Client: The target is the Ancylobacter protein called negative modulator of initiation of replication SeqA N-terminal domain-containing protein, or possibly one domain of it: MSRYESIKIDLAVYKAIIAEKQSFSETPNSILRRLLNIDINKFNVEKRINDEKSWVSKEITLPHGTRFKTIYNKKEYEGSIVNGEWNLNGSNFSSPSAAISSVAKTKSGKRTNLNGWNYWMIMIPGTDKWRGLDEMRKRTVTLEDLD

The starting minibinder is: SFIEILLKLNEKDAVEFVKKNPRILRRVFSSLSDEEFLKVMDAMDDDKSQGVQDFMHENFPKLARRYMMIMFKKLNQ

Here is the predicted structure of the unmutated complex.
């Protein structure tokens, strides 16, 4: 619970504080907190988290800035999670399967419908280790698993 | 052997050969070590290798994933 203190300031200081007012709802206290960067890092972190969305699925969350990579037909394809979407080759996709389908083409150029959970390697921001996307979630039984 | 035939055929005939023998392809490649798998795929020219990979991606996703993991480990070590 915040308690307020009183200080004596002269007119010149008071005028300088009010000159920094940016909205009618600001008080001298809120103006000073902004100028002195009190809670500014907390506010900026919360706002940045809200503006730089993670990609969310039922099983896992991939933060903004997560790198993903695969090798398809001897070529590497790398992208990143940008504001909650799979950004690859200048396009955004809503799922790992949509992302892999954008680059998984046969020799004749036909698209191949692949399960992207099986093809992407993931590096979380601030780490240095690639992990399989499928290893990062609970395992699902596939038709090939039943054979 | 199946692999010897595969390696001798040109791209078109190799792709047709694997399409006619899908269960043999699966059995033989599943039995290879990772090193052997890589050697077989590297012994094929790029067109043949891509044709065989396309077939694996469409019909045997576990084999295709295994090869991707082999290549990923090789290129990212």
């Amino acid at each position: 619970m915040s308690r307020y203190e009183s200080i004596k300031i002269d007119l010149a200081v008071y005028k300088a504080i009010i000159a920094e007012k940016q909205s009618f709802s600001e008080t001298p206290n809120s103006i000073l907190r902004r100028l002195l960067n009190i809670d500014i890092n907390k506010f900026n972190v919360e706002k940045r988290i809200n503006d730089e969305k993670s990609w969310v699925s039922k099983e896992i969350t991939l933060p903004h800035g997560t790198r993903f990579k695969t090798i398809y037909n001897k070529k590497e394809y790398e992208g990143s999670i940008v504001n909650g979407e799979w950004n690859l080759n200048g396009s955004n996709f809503s799922s790992p399967s949509a992302a892999i389908s954008s680059v998984a083409k046969t020799k004749s150029g036909k698209r191949t419908n692949l399960n992207g959970w099986n093809y992407w390697m993931i590096m979380i921001p601030g780490t240095d280790k690639w992990r399989g996307l499928d290893e990062m979630r609970k395992r699902t039984v596939t038709l090939e698993d039943l054979d | 052997s199946f692999i010897e035939i595969l390696l001798k055929l040109n791209e078109k005939d190799a792709v047709e050969f694997v399409k006619k023998n899908p269960r043999i392809l699966r059995r033989v490649f599943s039995s290879l070590s990772d090193e052997e798998f890589l050697k077989v795929m590297d012994a094929m020219d790029d067109d043949k290798s891509q044709g065989v990979q396309d077939f694996m991606h469409e019909n045997f996703p576990k084999l295709a994933r295994r090869y991707m993991m082999i290549m990923f480990k090789k290129l990212n070590q």

Consultant: Every structure and outcome here reflects a computed prediction of the interface, not a laboratory measurement.

Client: Trial 1 changes the binder's I to E at position 24, which has no steady target contact, and M to Q at 71, in helix 6 against target I71 and K74. Would that hurt binding?

Consultant: Yes, it's predicted to hurt. No reliable pose emerges, so contacts can't explain why.

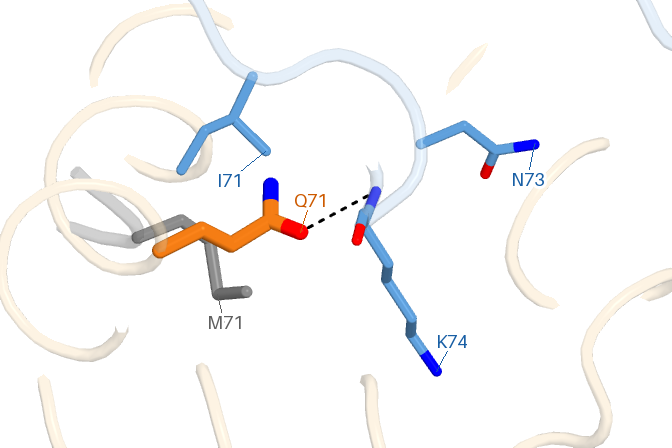
M to Q at position 71, with the old side chain gray, the new one orange, and target I71, N73 and K74 blue. In every panel, a dashed line is a polar contact in that particular model; some don't hold up in repeat predictions, and the text doesn't count them.

Client: Trial 2 has E to D at position 58, without steady contact in helix 5, and M to E at 71. This would impair recognition. True?

Consultant: Not true; predicted recognition stays about steady. Binder D58 gains a salt bridge to target R111, while E71 keeps target I71 but loses K74. Gains and losses may cancel, and the reference stands.

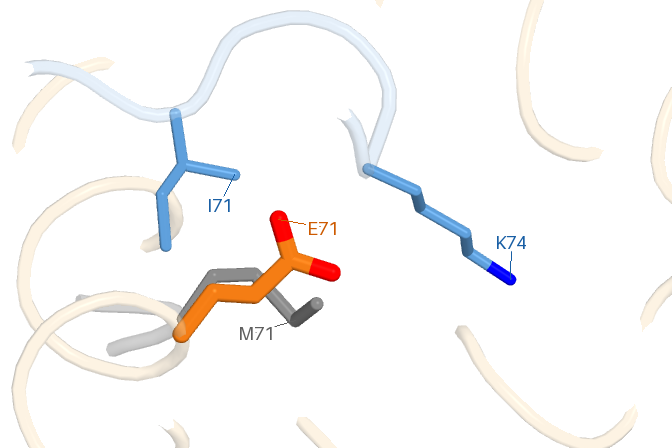
M to E at position 71, beside target I71 and K74.

Client: Trial 3 has P to K at position 61, K to E at 62 and F to R at 72, all in helix 6. The first two graze target Y119 and E144 respectively; F72 rests against target K69, I71, M121 and W130. Should I worry about binding?

Consultant: Yes, it's predicted to worsen greatly, with no dependable pose. Putting charge into that largely hydrophobic patch may contribute.

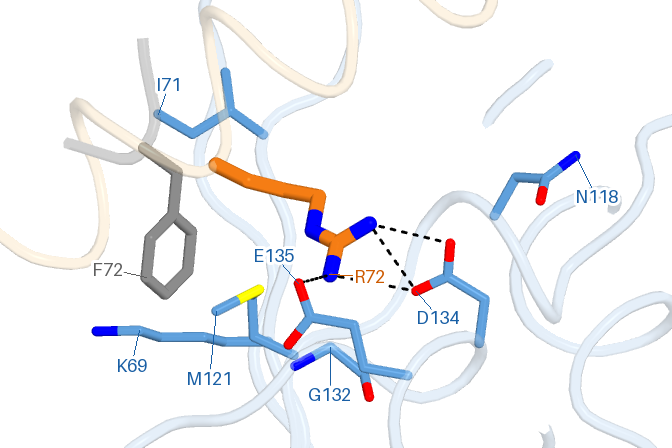
F to R at position 72, near target K69, I71 and M121.

Client: Trial 4 has P to N at position 61 and M to W at 68, where methionine touches target Y119. Is it affinity-enhancing, affinity-reducing or neutral?

Consultant: Strongly affinity-reducing, as modelled, and the pose is uncertain. Tryptophan may be too bulky, or the start of helix 6 may need proline.

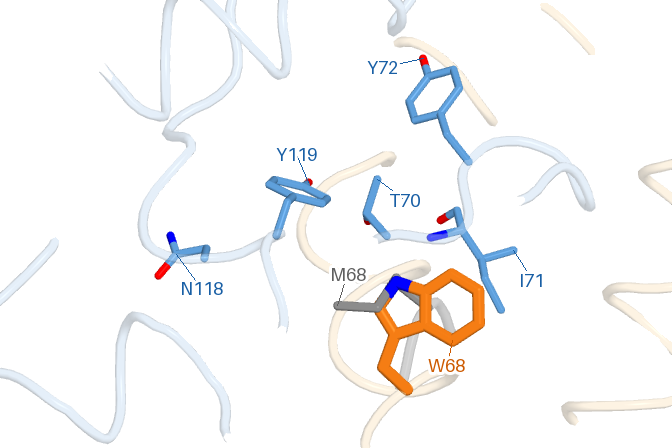
M to W at position 68, overlaid on the earlier pose near target I71 and Y119.

Client: Trial 5 revisits two sites, with P to F at position 61 and F to K at 72. Would you expect a destabilised complex?

Consultant: Yes, likely severely destabilised. No convincing pose appears, and losing either the proline or the hydrophobic packing could be responsible.

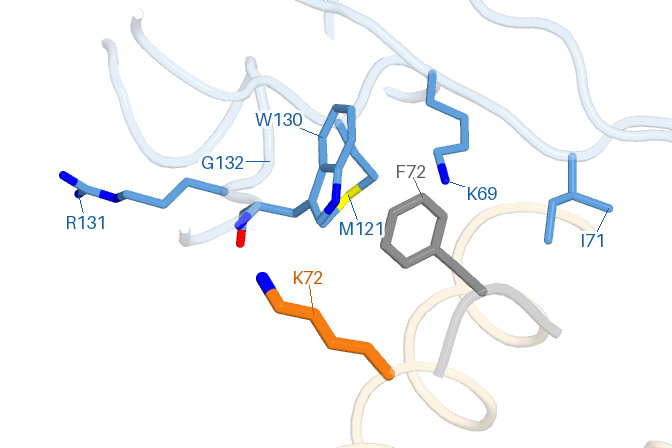
F to K at position 72, overlaid on the earlier pose near target I71, M121 and W130.

Client: I need a binder at least as good as the reference. Does trial 6 qualify, with L to R at position 63, which lacks steady contact, and F to K at 72?

Consultant: No, it's predicted to fall short. The pose shifts, and R63 finds no partner. Binder K72 keeps target K69 and I71 but loses M121 and W130, suggesting lysine suits this patch poorly.

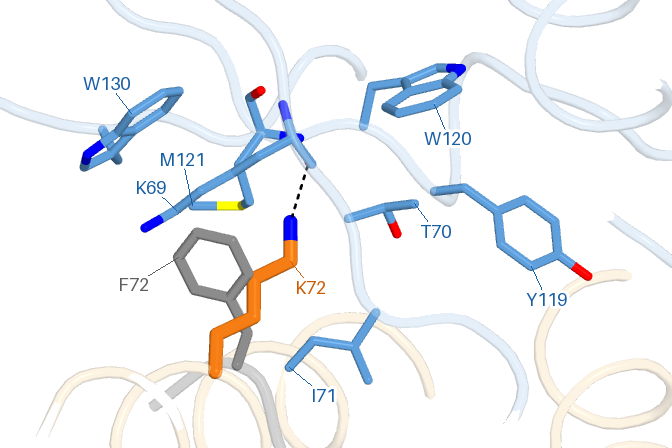
F to K at position 72, with target K69, I71, M121 and W130.

Client: Trial 7 has Q to D at position 50, P to K at 61 and F to W at 72. Binder Q50, in helix 5, touches target N73 and K107. Would these hurt binding?

Consultant: Yes, they're predicted to hurt badly. Without a trustworthy pose, I can't separate their effects.

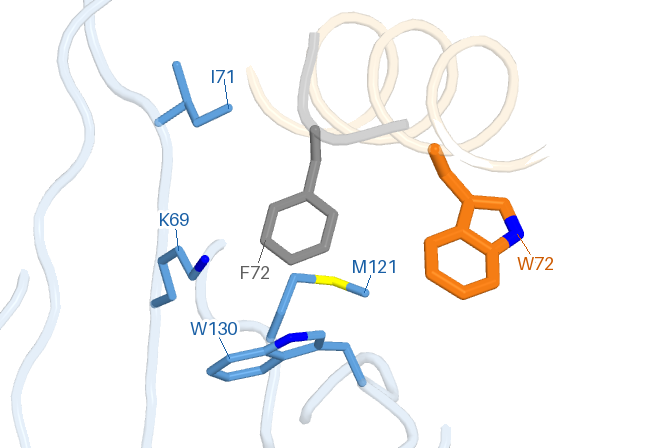
F to W at position 72, overlaid on the earlier pose near target I71, M121 and W130.

Client: Trial 8 has H to L at position 57 and R to K at 65. The histidine touches target Y72 and hydrogen-bonds to Y119; the arginine bonds to target N118's backbone and pairs with D134. Recognition would suffer. True?

Consultant: True, predicted recognition is greatly impaired, with no reliable pose. Leucine's side chain cannot hydrogen-bond and lysine has less reach than arginine, so either could matter.

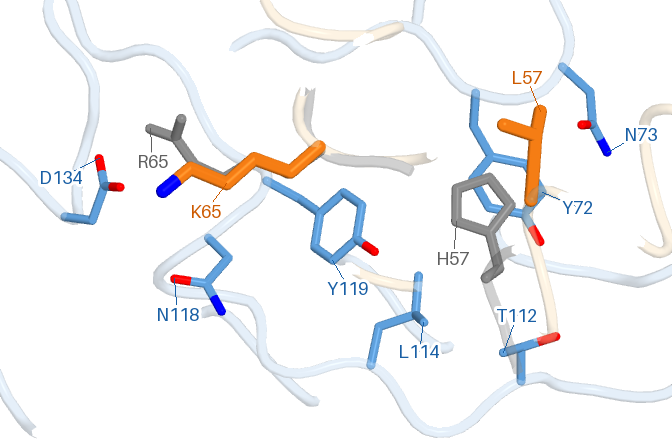
H to L at position 57 and R to K at 65, overlaid on the earlier pose near target Y72, N118, Y119 and D134.

Client: Trial 9 has E to D at position 11, in helix 2 and salt-bridged to target K107, plus F to L at 72. I'm worried this might wreck binding. Should I be?

Consultant: No, it's predicted to enhance binding, and this becomes the reference. Binder D11 loses its contact, while L72 touches target I71 and E76. The pose shifts, bringing binder Q50 and D54 against target Y72. That repositioning may help, though neither mutation is isolated.

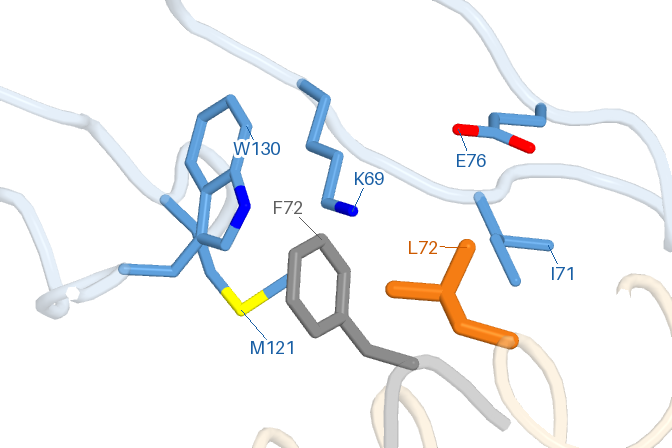
F to L at position 72, with target I71, E76 and M121.

Client: Trial 10 has Q to T at position 50 and K to W at 62. The glutamine now touches target Y72 and bonds to N73's backbone; the lysine lies against target E144, bonding through its own backbone. How would you classify it?

Consultant: Strongly affinity-reducing, by prediction. In a different pose, T50 touches target K107 and W62 has no steady partner. Threonine may be too short to replace glutamine's hydrogen bond.

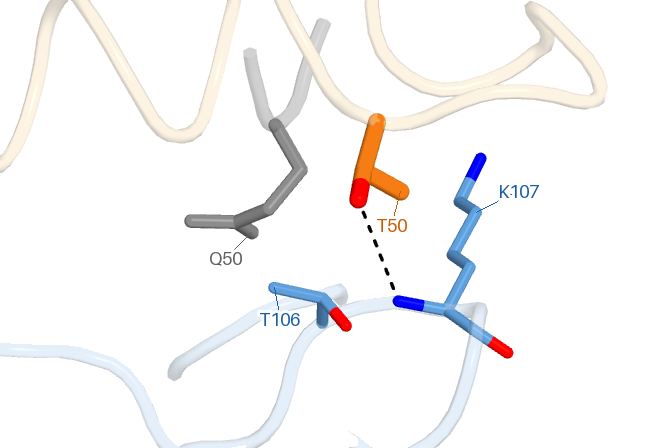
Q to T at position 50 near target T106 and K107, with the old binder overlaid on the new pose.

Client: Trial 11 has N to Y at position 59, F to N at 60 and M to Y at 68. N59 touches target L143, the loop residue F60 target L143 and E144, and M68 target T70, I71 and M121. Would you expect destabilisation?

Consultant: Yes, the complex is likely much less stable. Yet Y59 adds hydrogen bonds to target T142, E144 and D147, N60 bonds to target E144, and Y68 adds target K69. Those gains don't explain the result; losing the phenylalanine's packing might.

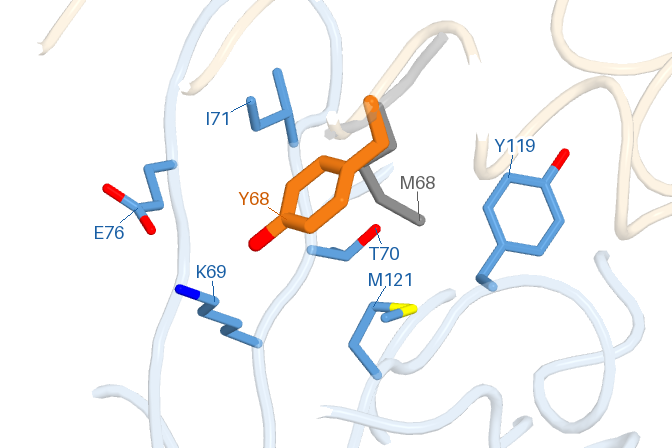
M to Y at position 68, with target K69, T70, I71 and M121.

Client: Trial 12 has P to L at position 22, D to Q at 47 and P to I at 61. P22 grazes target L143, D47 touches target K107, and P61 now meets target D134 and T142. Does it at least match the reference?

Consultant: No, it's predicted to fall far short, with no dependable pose. Replacing prolines may disturb the binder's shape.

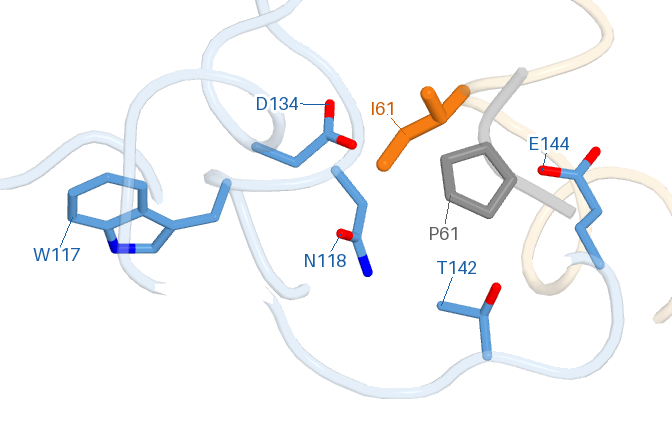
P to I at position 61, overlaid on the earlier pose near target D134 and T142.

Client: Trial 13 has F to L at position 60, against target L143 and E144, and L to I at 72, against target I71 and E76. Would that hurt how it sticks?

Consultant: Yes, it's predicted to hurt greatly. The binder sits differently, with L60 only brushing target L114 and Y119, and I72 on target M121 and R131. Side-chain shape seems to matter beyond hydrophobicity.

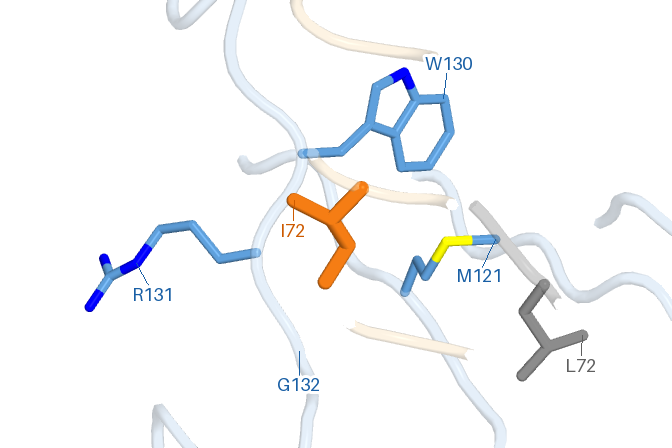
L to I at position 72 near target M121 and R131, with the old binder overlaid on the new pose.

Client: Trial 14 has N to I at position 59 and K to D at 62, which contact target L143 and E144 respectively. This would impair recognition. True?

Consultant: True, severely so in the prediction, and no clear pose emerges. Aspartate might be repelled by the target's acidic tail.

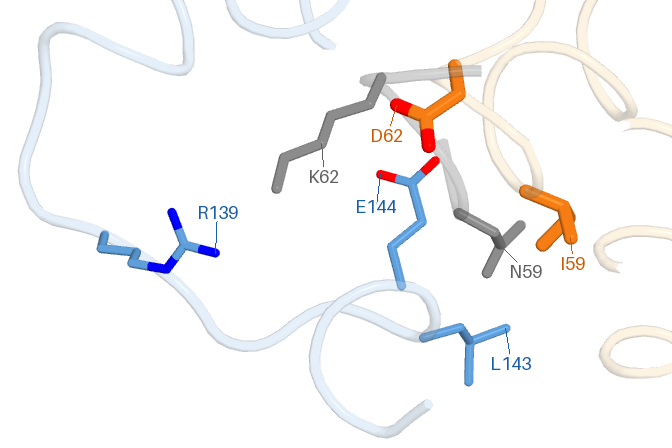
K to D at position 62 and N to I at 59, overlaid on the earlier pose near target L143 and E144.

Client: Trial 15 has D to T at position 54, which hydrogen-bonds to target Y72 and Y119, and P to Y at 61. Should I worry?

Consultant: Yes, binding is predicted to worsen sharply. T54 keeps only the bond to target Y119, and Y61 merely skims target D134, R139 and D145. Bridging both tyrosines may need the carboxylate, though proline's loss could also count.

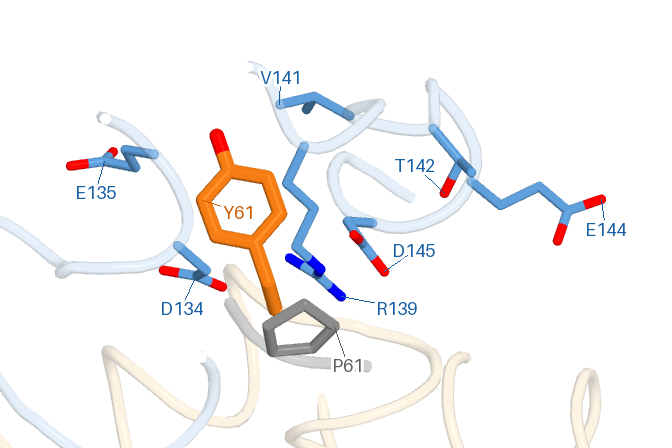
P to Y at position 61, with target D134, R139 and D145.

Client: Classify trial 16: P to Y at position 22, D to V at 54 and R to Q at 65. The arginine now touches target M121 and G132 and forms salt bridges with D134 and E135.

Consultant: Strongly affinity-reducing, as computed. Y22 meets target L143 and L146, V54 touches target L114, and Q65 keeps only target M121. The lost hydrogen bonds and salt bridges probably outweigh the new packing.

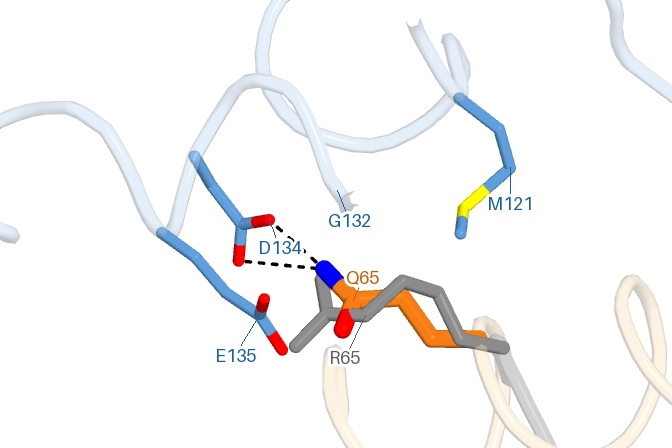
R to Q at position 65, with target M121, D134 and E135.

Client: Trial 17 has D to E at position 11 and I to Y at 24, in helix 3. Neither old residue holds a steady contact. Would you expect destabilisation?

Consultant: No, the complex is predicted to be far more stable, and this becomes the reference. The longer E11 reaches target R111 for a salt bridge, and binder D47 and Q50 engage target T106. Y24 has no steady contact, so any contribution from it is presumably indirect.

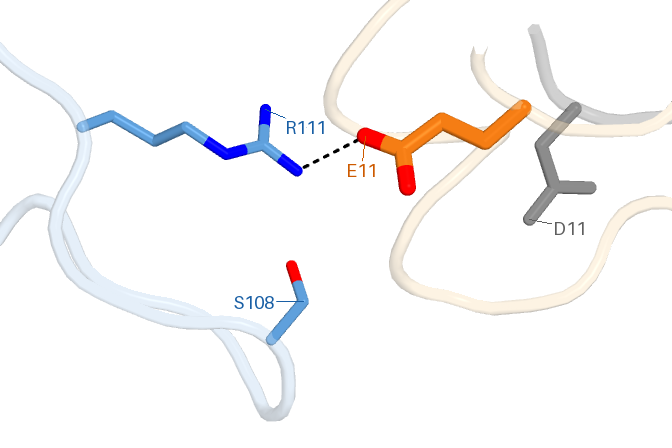
D to E at position 11, with target S108 and R111.

Client: Trial 18 has L to K at position 7, without steady contact in helix 1, and L to F at 72, now against target K69, I71 and E76. Does it clear the reference's bar?

Consultant: No, it's predicted to fall far short. F72 regains target M121 and W130, but the pose shifts, breaking salt bridges from binder E11 and D46 to target R111 and K74 respectively. Binder K7 finds no partner and might unsettle the fold.

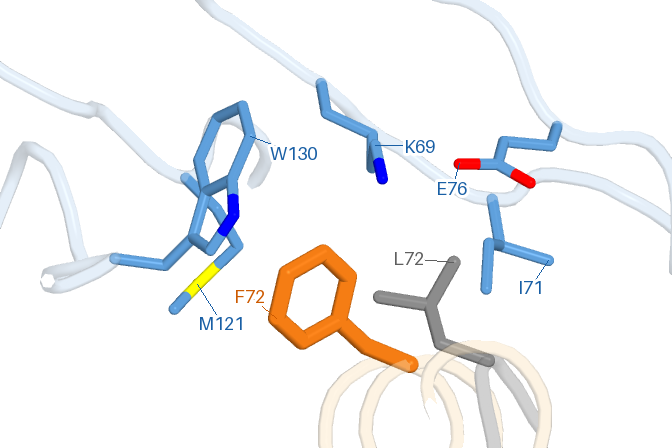
L to F at position 72, with target I71, M121 and W130.

Client: Trial 19 has V to A at position 40 and A to G at 64, in helices 4 and 6 without steady contacts, plus L to F at 72. Would that hurt binding?

Consultant: No, it's predicted to help, actually, and becomes the reference. F72 touches target K69, T70, I71, E76 and M121, and binder R26 pairs with target D147. A40 and G64 still lack contacts, but may let the helices settle differently. Phenylalanine's value apparently depends on the accompanying mutations.

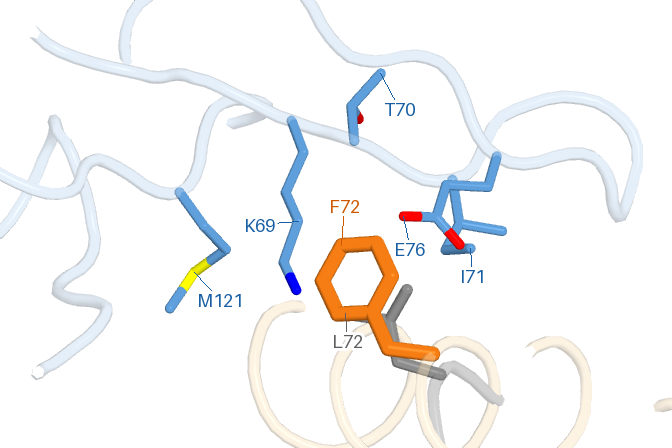
L to F at position 72, with target K69, T70, I71, E76 and M121.

Client: Which design is best overall?

Consultant: The one from trial 19, predicted to be far better than the start: SFIEILLKLNEKDAVEFVKKNPRYLRRVFSSLSDEEFLKAMDAMDDDKSQGVQDFMHENFPKLGRRYMMIMFKKLNQ

It carries I to Y at position 24, V to A at 40 and A to G at 64, with positions 11 and 72 back to their starting residues. None of the changed residues steadily touches the target, so the gain probably comes through the binder's internal packing.

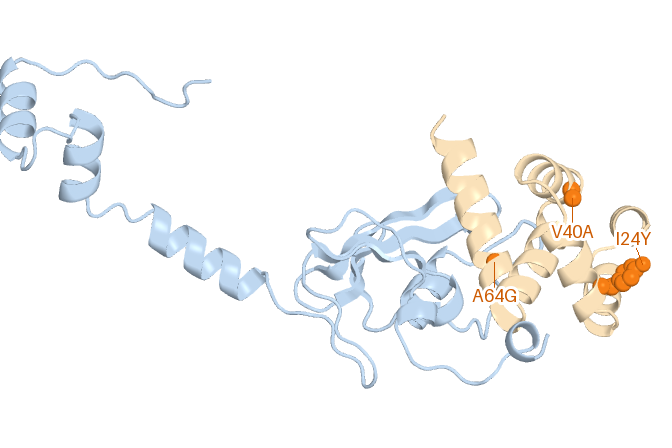
The final complex, with the target pale blue, the binder pale orange and side chains differing from the start as orange spheres.

Client: What does this target want from a binder?

Consultant: The predictions favor hydrophobic residues in helix 6 around target I71 and M121: methionine at 68 and, depending on context, phenylalanine or leucine at 72. Position 71 seems more tolerant. In helix 5 they favor hydrogen bonding, with Q50, D54 and H57 engaging the region of target Y72, N73, N118 and Y119.

They also favor complementary charges: binder D46 opposite target K74, R65 opposite target D134 and E135, and R23 and R26 opposite target D147. Binder N59, F60, P61 and K62 hold the target's tail at L143 and E144.

Mutations always come in groups here, so individual blame is uncertain. Still, the predictions argue against positive charge at 72, large aromatics at 68, replacing Q50, D54 or R65, and disturbing positions 59 to 62, even when new contacts appear.